The surface this binder covers has two parts: a short helical stretch with exposed hydrophobic side chains, and a neighbouring loop that offers a phenylalanine and backbone groups for hydrogen bonding. Both belong to the muscle fatty acid-binding protein of Culicoides.

Here is the target: MAVWEGKKYKLSDSSNFEEYMKELGVGFLTRKVGNSTYPTVELVKNDDGSFTLNTLSTFKNTSIKFKPGEEFDEETVDGRKVKSVCTFEGENKLVHDQKGDKPTQIVREFKEDEMTAVMTVNNVVCTRTYKLAA

And here is the starting design, a 72-residue helical minibinder: SLEEEIETLKNILKLLRVLLKAIKKEPLSDNEVIEFFQIAEILKKKHPKFKNIIERRKEFIRKKIEEMDAKQ

Backbone model:
Amino acid sequence: MAVWEGKKYKLSDSSNFEEYMKELGVGFLTRKVGNSTYPTVELVKNDDGSFTLNTLSTFKNTSIKFKPGEEFDEETVDGRKVKSVCTFEGENKLVHDQKGDKPTQIVREFKEDEMTAVMTVNNVVCTRTYKLAA
Amino acid sequence: SLEEEIETLKNILKLLRVLLKAIKKEPLSDNEVIEFFQIAEILKKKHPKFKNIIERRKEFIRKKIEEMDAKQ
Repeated sequence: MAVWEGKKYKLSDSSNFEEYMKELGVGFLTRKVGNSTYPTVELVKNDDGSFTLNTLSTFKNTSIKFKPGEEFDEETVDGRKVKSVCTFEGENKLVHDQKGDKPTQIVREFKEDEMTAVMTVNNVVCTRTYKLAA
Repeated sequence: SLEEEIETLKNILKLLRVLLKAIKKEPLSDNEVIEFFQIAEILKKKHPKFKNIIERRKEFIRKKIEEMDAKQ
């Protein structure tokens, strides 16, 4: 059983998220809401070997379902409709590539008490740290 | 308790004021938008039976934000 199974991680710290959103072309009001939103992330292994990544917040909920290495259609939280691929490095590091005109990568490393998301678009790197939620 | 009921009514009024401004096509401030989503979540958690209505109103405001952002 992987360290993340049955756990939820809530955002506690964020670095450079405003610049990340600007680089993606996210508008002013949406960026203000984004900076005031503290999502909860959950990764679930489904019975058929696929995975579901849930991101829940006061602003917007998203859910993606994927099989590692297989391309899928995704509408990103900022509204882009892209082809994406998720792969694992070991059991606990999820590499999420969002293709398209502005390729982005979100690397989520799950640990028992925290999850760290490193999000990259062009030369902008954003780090968001989530703590295990009670 | 009566105190909890009063707080719920105050929260509903705050949501309705923002929704009314949006319906009248009045501009929304960043503070109004931020507060709207925070209060909507409080109401959803306290009153799960209203989840669907609250989510539809959140989507309405999300679309208004997109419209306002596009005019910038």

The helical part of the site runs from the target's F28 to S36, just after G27, and the loop from S57 to N61. The binder meets them with its second and third helices. All the structures are computed, so every effect on binding is a prediction, not a measurement. Each step makes substitutions in the parent, the best design so far.

## Step 1: D30A

With D30A, on the binder's second helix, the design is predicted to bind more tightly. The aspartate rests against the target's K32 without a salt bridge, and alanine keeps that contact. Alanine may gain by favoring the helix and having no charge to shield from water. This becomes the parent.

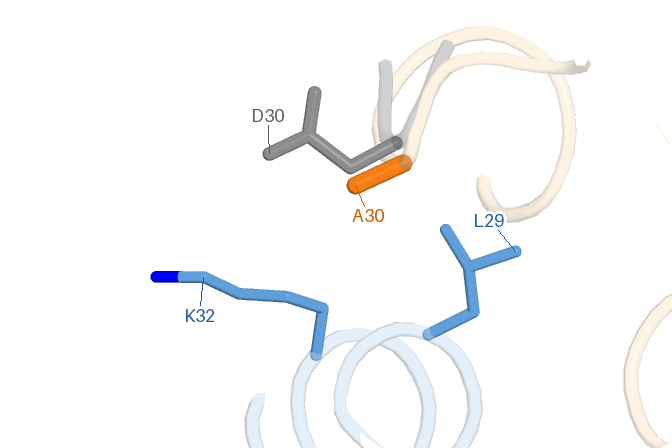
D30A near the target's L29 and K32, with the old side chain gray, the new one orange and target residues blue. Here and below, any dashes link polar atoms that lie close in one sampled model; a bond that most other predictions lack is treated as absent in the text.

## Step 2: A30I and R62A

Together, A30I and R62A are predicted to bind much more weakly. Isoleucine still touches the target's K32. On the third helix, alanine touches the target's F59 but loses arginine's hydrogen bond to that backbone and its contact with K60. A new salt bridge from the binder's E66 to K60 apparently cannot compensate. The parent stays.

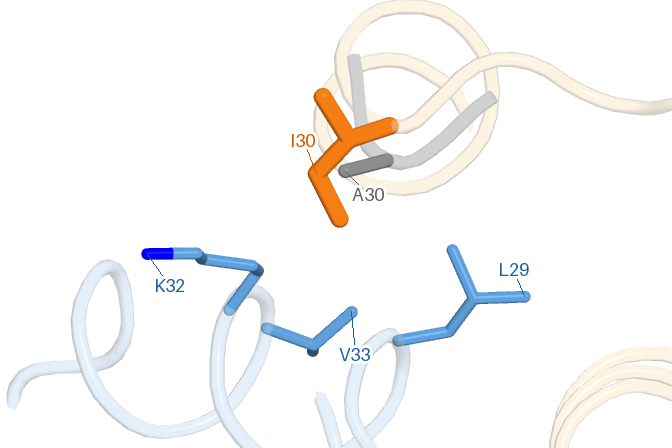
A30I with the target's L29, K32 and V33.

## Step 3: T8S, E41G and E66A

Tighter binding is predicted for T8S, E41G and E66A. Binder positions 8 and 66, on the first and third helices, have no lasting target contact before or after. On the second helix, E41 lies against the target's T58, which glycine only grazes, while the binder's I34 gains contact with the target's K32. Shedding glutamates may help, but no substitution can be singled out. All three carry forward.

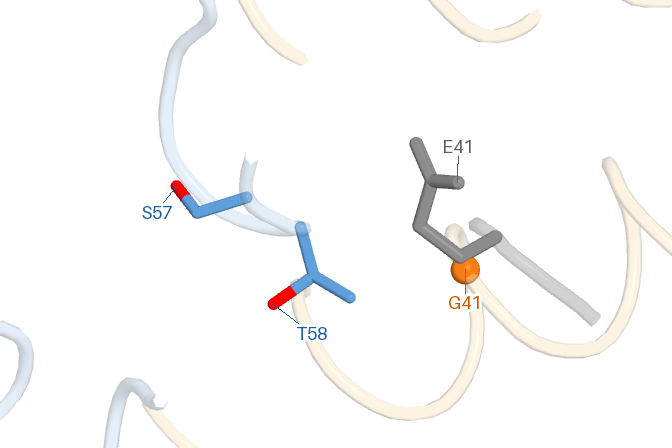
E41G beside the target's S57 and T58.

## Step 4: I34K, F37L and M68V

This variant, with I34K, F37L and M68V, is predicted to bind far more weakly. In the parent, I34 covers the target's K32, V33 and S36; F37 spans its V33, T58 and F59; and M68 meets its L29. The variant cannot be placed reliably, perhaps because so much hydrophobic contact changes at once. We keep the parent.

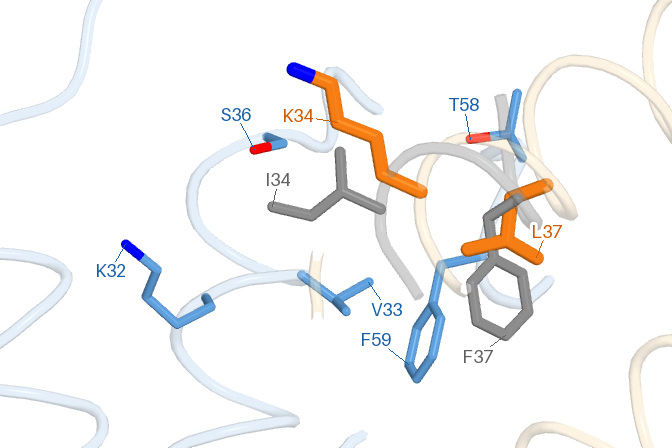
F37L and I34K with the target's K32, V33, S36, T58 and F59.

## Step 5: I6E

I6E leaves predicted binding about the same. Neither side chain at this first-helix position stays in contact with the target, which probably explains why a charge is tolerated. It is not carried forward.

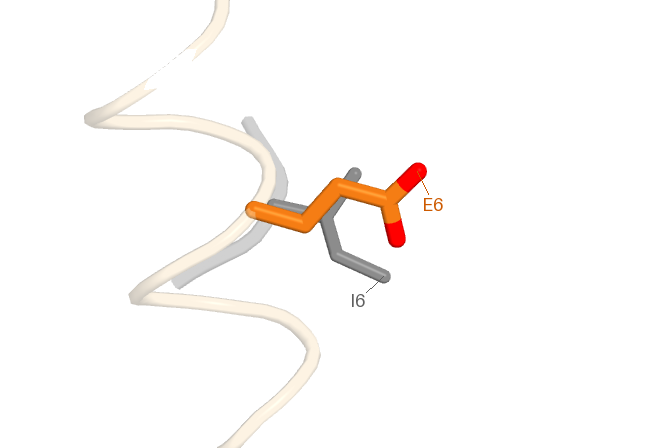
I6E, with no target residue close enough to draw.

## Step 6: A30L, V33F and R62E

Much weaker binding is predicted for A30L, V33F and R62E. The binder's A30 and V33 sit against the target's K32 and V33, respectively, where larger side chains may crowd the helices. Glutamate also cannot donate R62's hydrogen bond to the target's F59. No dependable complex emerges, and the parent stands.

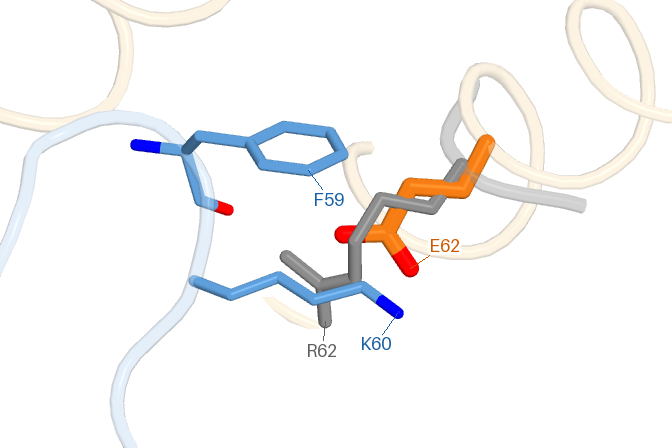
R62E beside the target's F59 and K60.

## Step 7: I34K and R62M

Pairing I34K with R62M gives a design predicted to bind far more weakly. Lysine retains the target's S36 but loses V33 and K32, whose like charge may repel it. Methionine touches the target's F59 without the hydrogen bond or the K60 contact, and the binder's I65 slips off F59. Both are set aside.

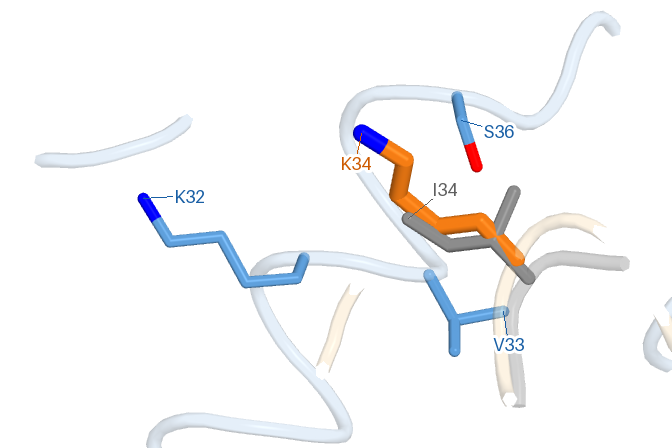
I34K with the target's K32, V33 and S36.

## Step 8: Q38L and K58Y

With Q38L and K58Y, the binder is predicted to bind much more weakly. Q38, on the second helix, brushes the target's S36, and leucine holds no contact. On the third helix, tyrosine keeps lysine's hydrogen bond to the target's T58 backbone and leans against that residue. However, the binder's F37 loses T58 and its I65 loses F59, so the ring may displace other contacts. The parent remains.

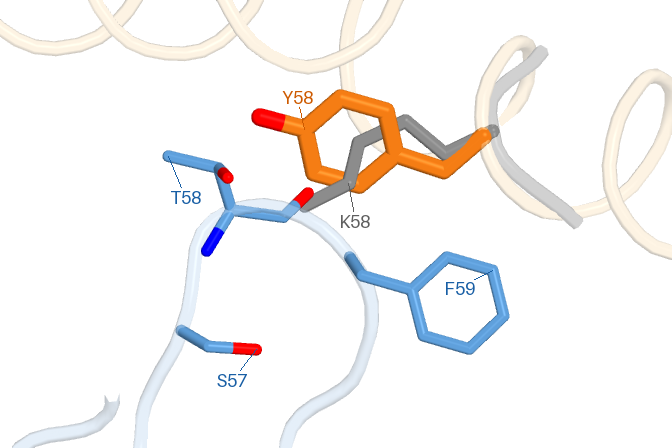
K58Y near the target's S57, T58 and F59.

## Step 9: K58R, R62I and D69L

The combination of K58R, R62I and D69L is predicted to bind far more weakly. In the parent, D69, near the end of the third helix, hydrogen-bonds to the backbone of the target's F28, L29 and T30, and to T30's side chain. A carboxylate suits the exposed amides at the start of a helix. Leucine cannot accept those bonds, nor can isoleucine replace R62's. The binding position becomes uncertain, and we keep the parent.

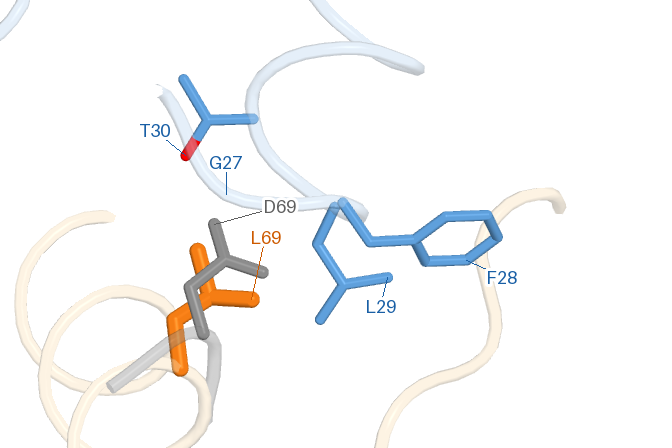
D69L, with the variant laid onto the parent's pose, beside the target's G27, F28, L29 and T30.

## Step 10: R62H and D69S

For R62H and D69S, the prediction is much weaker binding. Both replacements can hydrogen-bond, but histidine may fall short of the target's F59 backbone, and serine lacks aspartate's charge and reach toward F28 through T30. No reliable arrangement appears, and neither is kept.

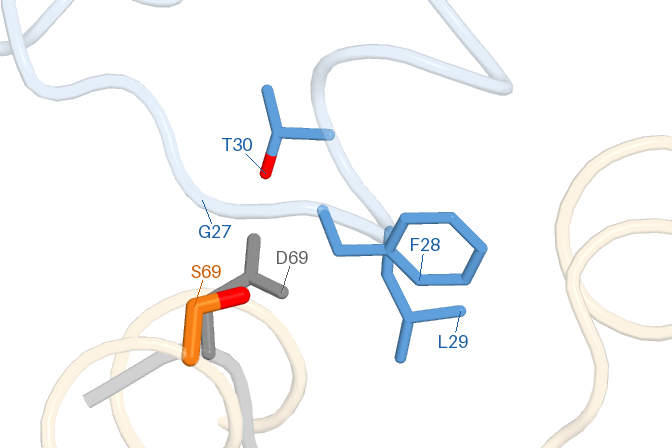
D69S with the target's G27, F28, L29 and T30.

## Step 11: A30G and F37A

A30G with F37A is predicted to bind far more weakly. Glycine removes the methyl facing the target's K32 and may loosen the helix. Alanine removes the ring that links the target's V33 to its T58 and F59, probably leaving a gap. The complex is poorly defined, and the parent continues.

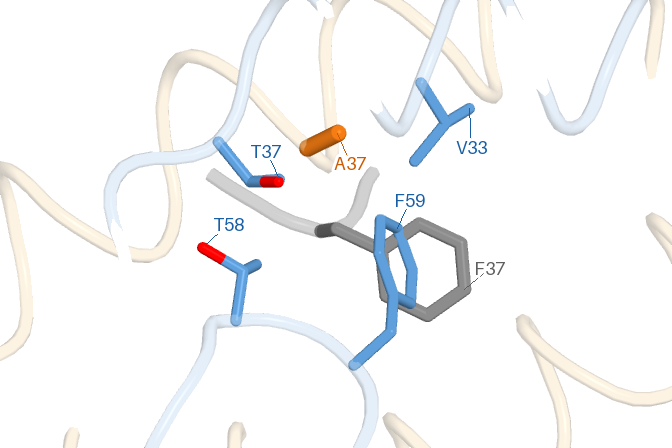
F37A with the target's V33, T37, T58 and F59.

## Step 12: F37H and K58R

After F37H and K58R, the design is predicted to bind much more weakly. Arginine preserves the hydrogen bond to the target's T58 backbone. Histidine reaches T58 and F59 but misses the target's V33, while the binder's I34 loses K32 and its I65 loses F59. A smaller, more polar ring may suit this hydrophobic spot poorly. Neither carries forward.

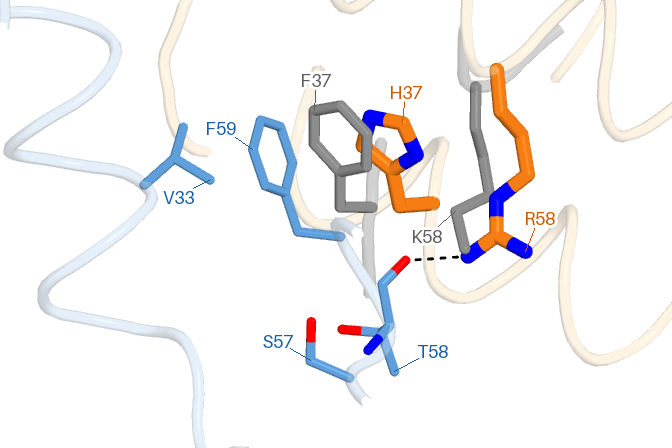
F37H and K58R with the target's V33, S57, T58 and F59.

## Step 13: K58S, R62E and M68F

Weaker binding is predicted with K58S, R62E and M68F. Serine loses the target's T58, glutamate keeps only a contact with F59, and both hydrogen bonds to the loop disappear. Phenylalanine meets the target's L29 as methionine did, and the binder's I65 trades F59 for T30. The contacts don't explain why this setback is milder than the other changes involving R62. The parent stays.

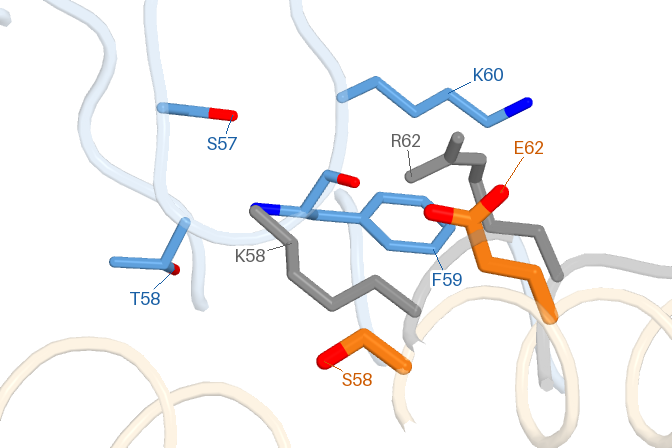
R62E and K58S along the target's S57, T58, F59 and K60.

## Step 14: I34M and F37A

I34M and F37A yield a variant predicted to bind far more weakly. Flexible methionine replaces the branched side chain over the target's K32, V33 and S36, and the ring against F59 is gone. No trustworthy placement results. The shared outcome with step 11 points toward F37A, without isolating it. Both are dropped.

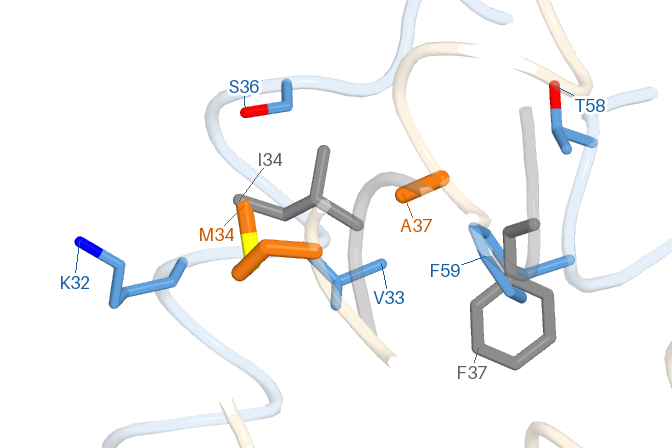
I34M and F37A with the target's K32, V33, S36, T58 and F59.

## Step 15: I34T and I65L

With I34T and I65L, the design is predicted to bind more weakly. Leucine keeps I65's contacts with the target's L29 and F59, but threonine only skims K32, V33 and S36. A smaller side chain bearing a hydroxyl may cover that patch less well. The parent is retained.

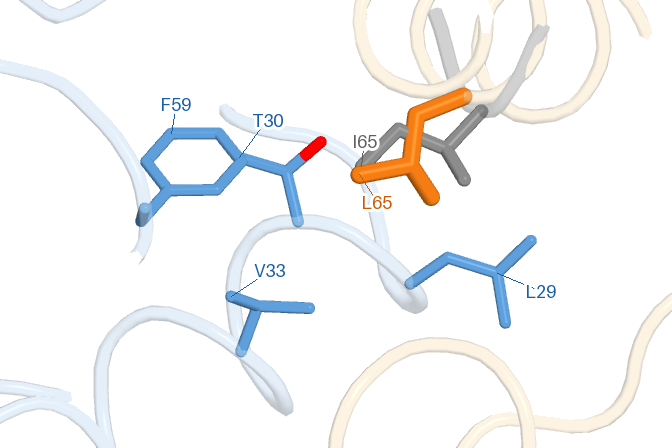
I65L among the target's L29, T30, V33 and F59.

## Step 16: L28I and D69L

Binding is predicted to be much weaker with L28I and D69L. The binder's L28, in a loop, only grazes the target's L29, whereas D69 supplies the hydrogen bonds to F28 through T30. The variant finds no convincing position, and losing the carboxylate is the likelier cause. Neither is adopted.

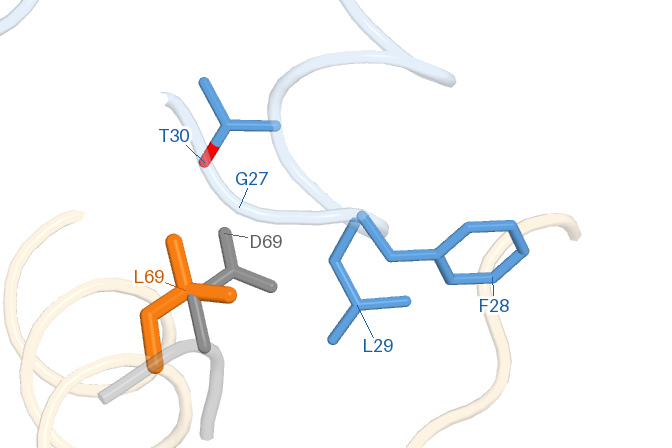
D69L facing the target's G27, F28, L29 and T30.

## Step 17: F37K, I65L and D69N

Taken together, F37K, I65L and D69N are predicted to bind far more weakly. Lysine brings charge to the hydrophobic spot between the target's V33 and F59, leucine reshapes the side chain facing L29, and asparagine removes the charge facing the helix amides. With no reliable complex, we cannot separate their effects. The parent holds.

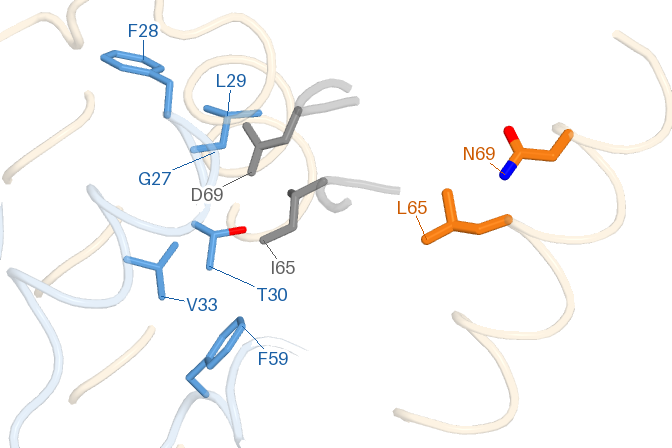
D69N and I65L, with the variant laid onto the parent's pose, near the target's G27, F28, L29, T30, V33 and F59.

## Step 18: I34V and M68Q

With I34V and M68Q, the design is predicted to bind more tightly. Valine keeps the contacts with the target's K32, V33 and S36, and glutamine still meets L29. Valine resembles threonine in shape but is nonpolar, which may suit the patch. Still, the unchanged contacts explain neither the gain nor which substitution supplies it. This becomes the parent.

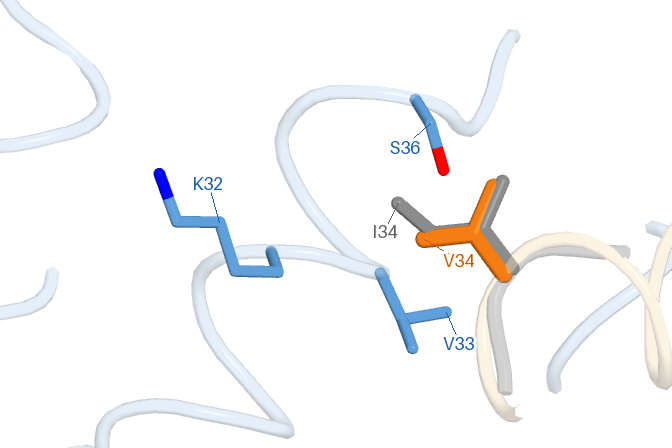
I34V against the target's K32, V33 and S36.

## Step 19: E32D, H47N and K49Y

Predicted binding is essentially unchanged by E32D, H47N and K49Y. These binder positions, the first on the second helix and the others in a loop, have no lasting target contact before or after. The binder's V34 loses the target's V33 and its I65 loses F59, with no evident cost. The parent stays.

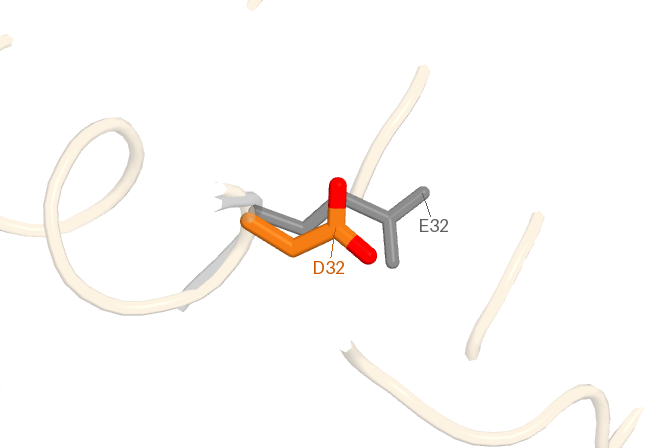
E32D, with no target residue near enough to show.

## What this target wants

The best design comes from step 18 and carries T8S, D30A, I34V, E41G, E66A and M68Q. It has a confidently modelled interface and is predicted to bind much more tightly than the starting design.

Its sequence is: SLEEEIESLKNILKLLRVLLKAIKKEPLSANEVVEFFQIAGILKKKHPKFKNIIERRKEFIRKKIAEQDAKQ

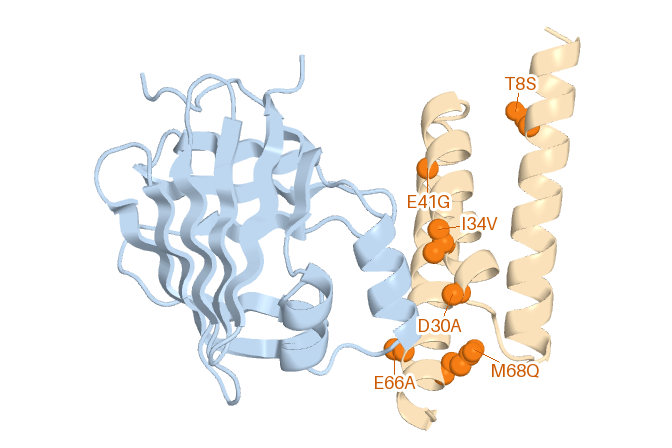
The whole final complex, with the target pale blue, the binder pale orange and side chains that differ from the start as orange spheres.

The predictions favor a hydrophobic centre with hydrogen bonds on either side. In the centre, the binder's F37 provides a nonpolar ring across the target's V33, T58 and F59, and its I65 links L29 to F59. Along the target's helix, compact nonpolar side chains fare best: alanine at binder position 30, valine at 33, and valine or isoleucine at 34. Position 68 can meet the target's L29 with glutamine as well as methionine.

On one side, the binder's D69 offers a carboxylate to the start of the target's helix. On the other, its K58 and R62 offer long hydrogen-bond donors to the loop backbone.

The predictions disfavor replacing F37, R62 or D69, putting charged or polar groups at 34, and adding bulk at 30, 33 or 58. These warnings all come from combined substitutions, so they are inferences about each position. Only alanine at 30 shows a predicted gain on its own.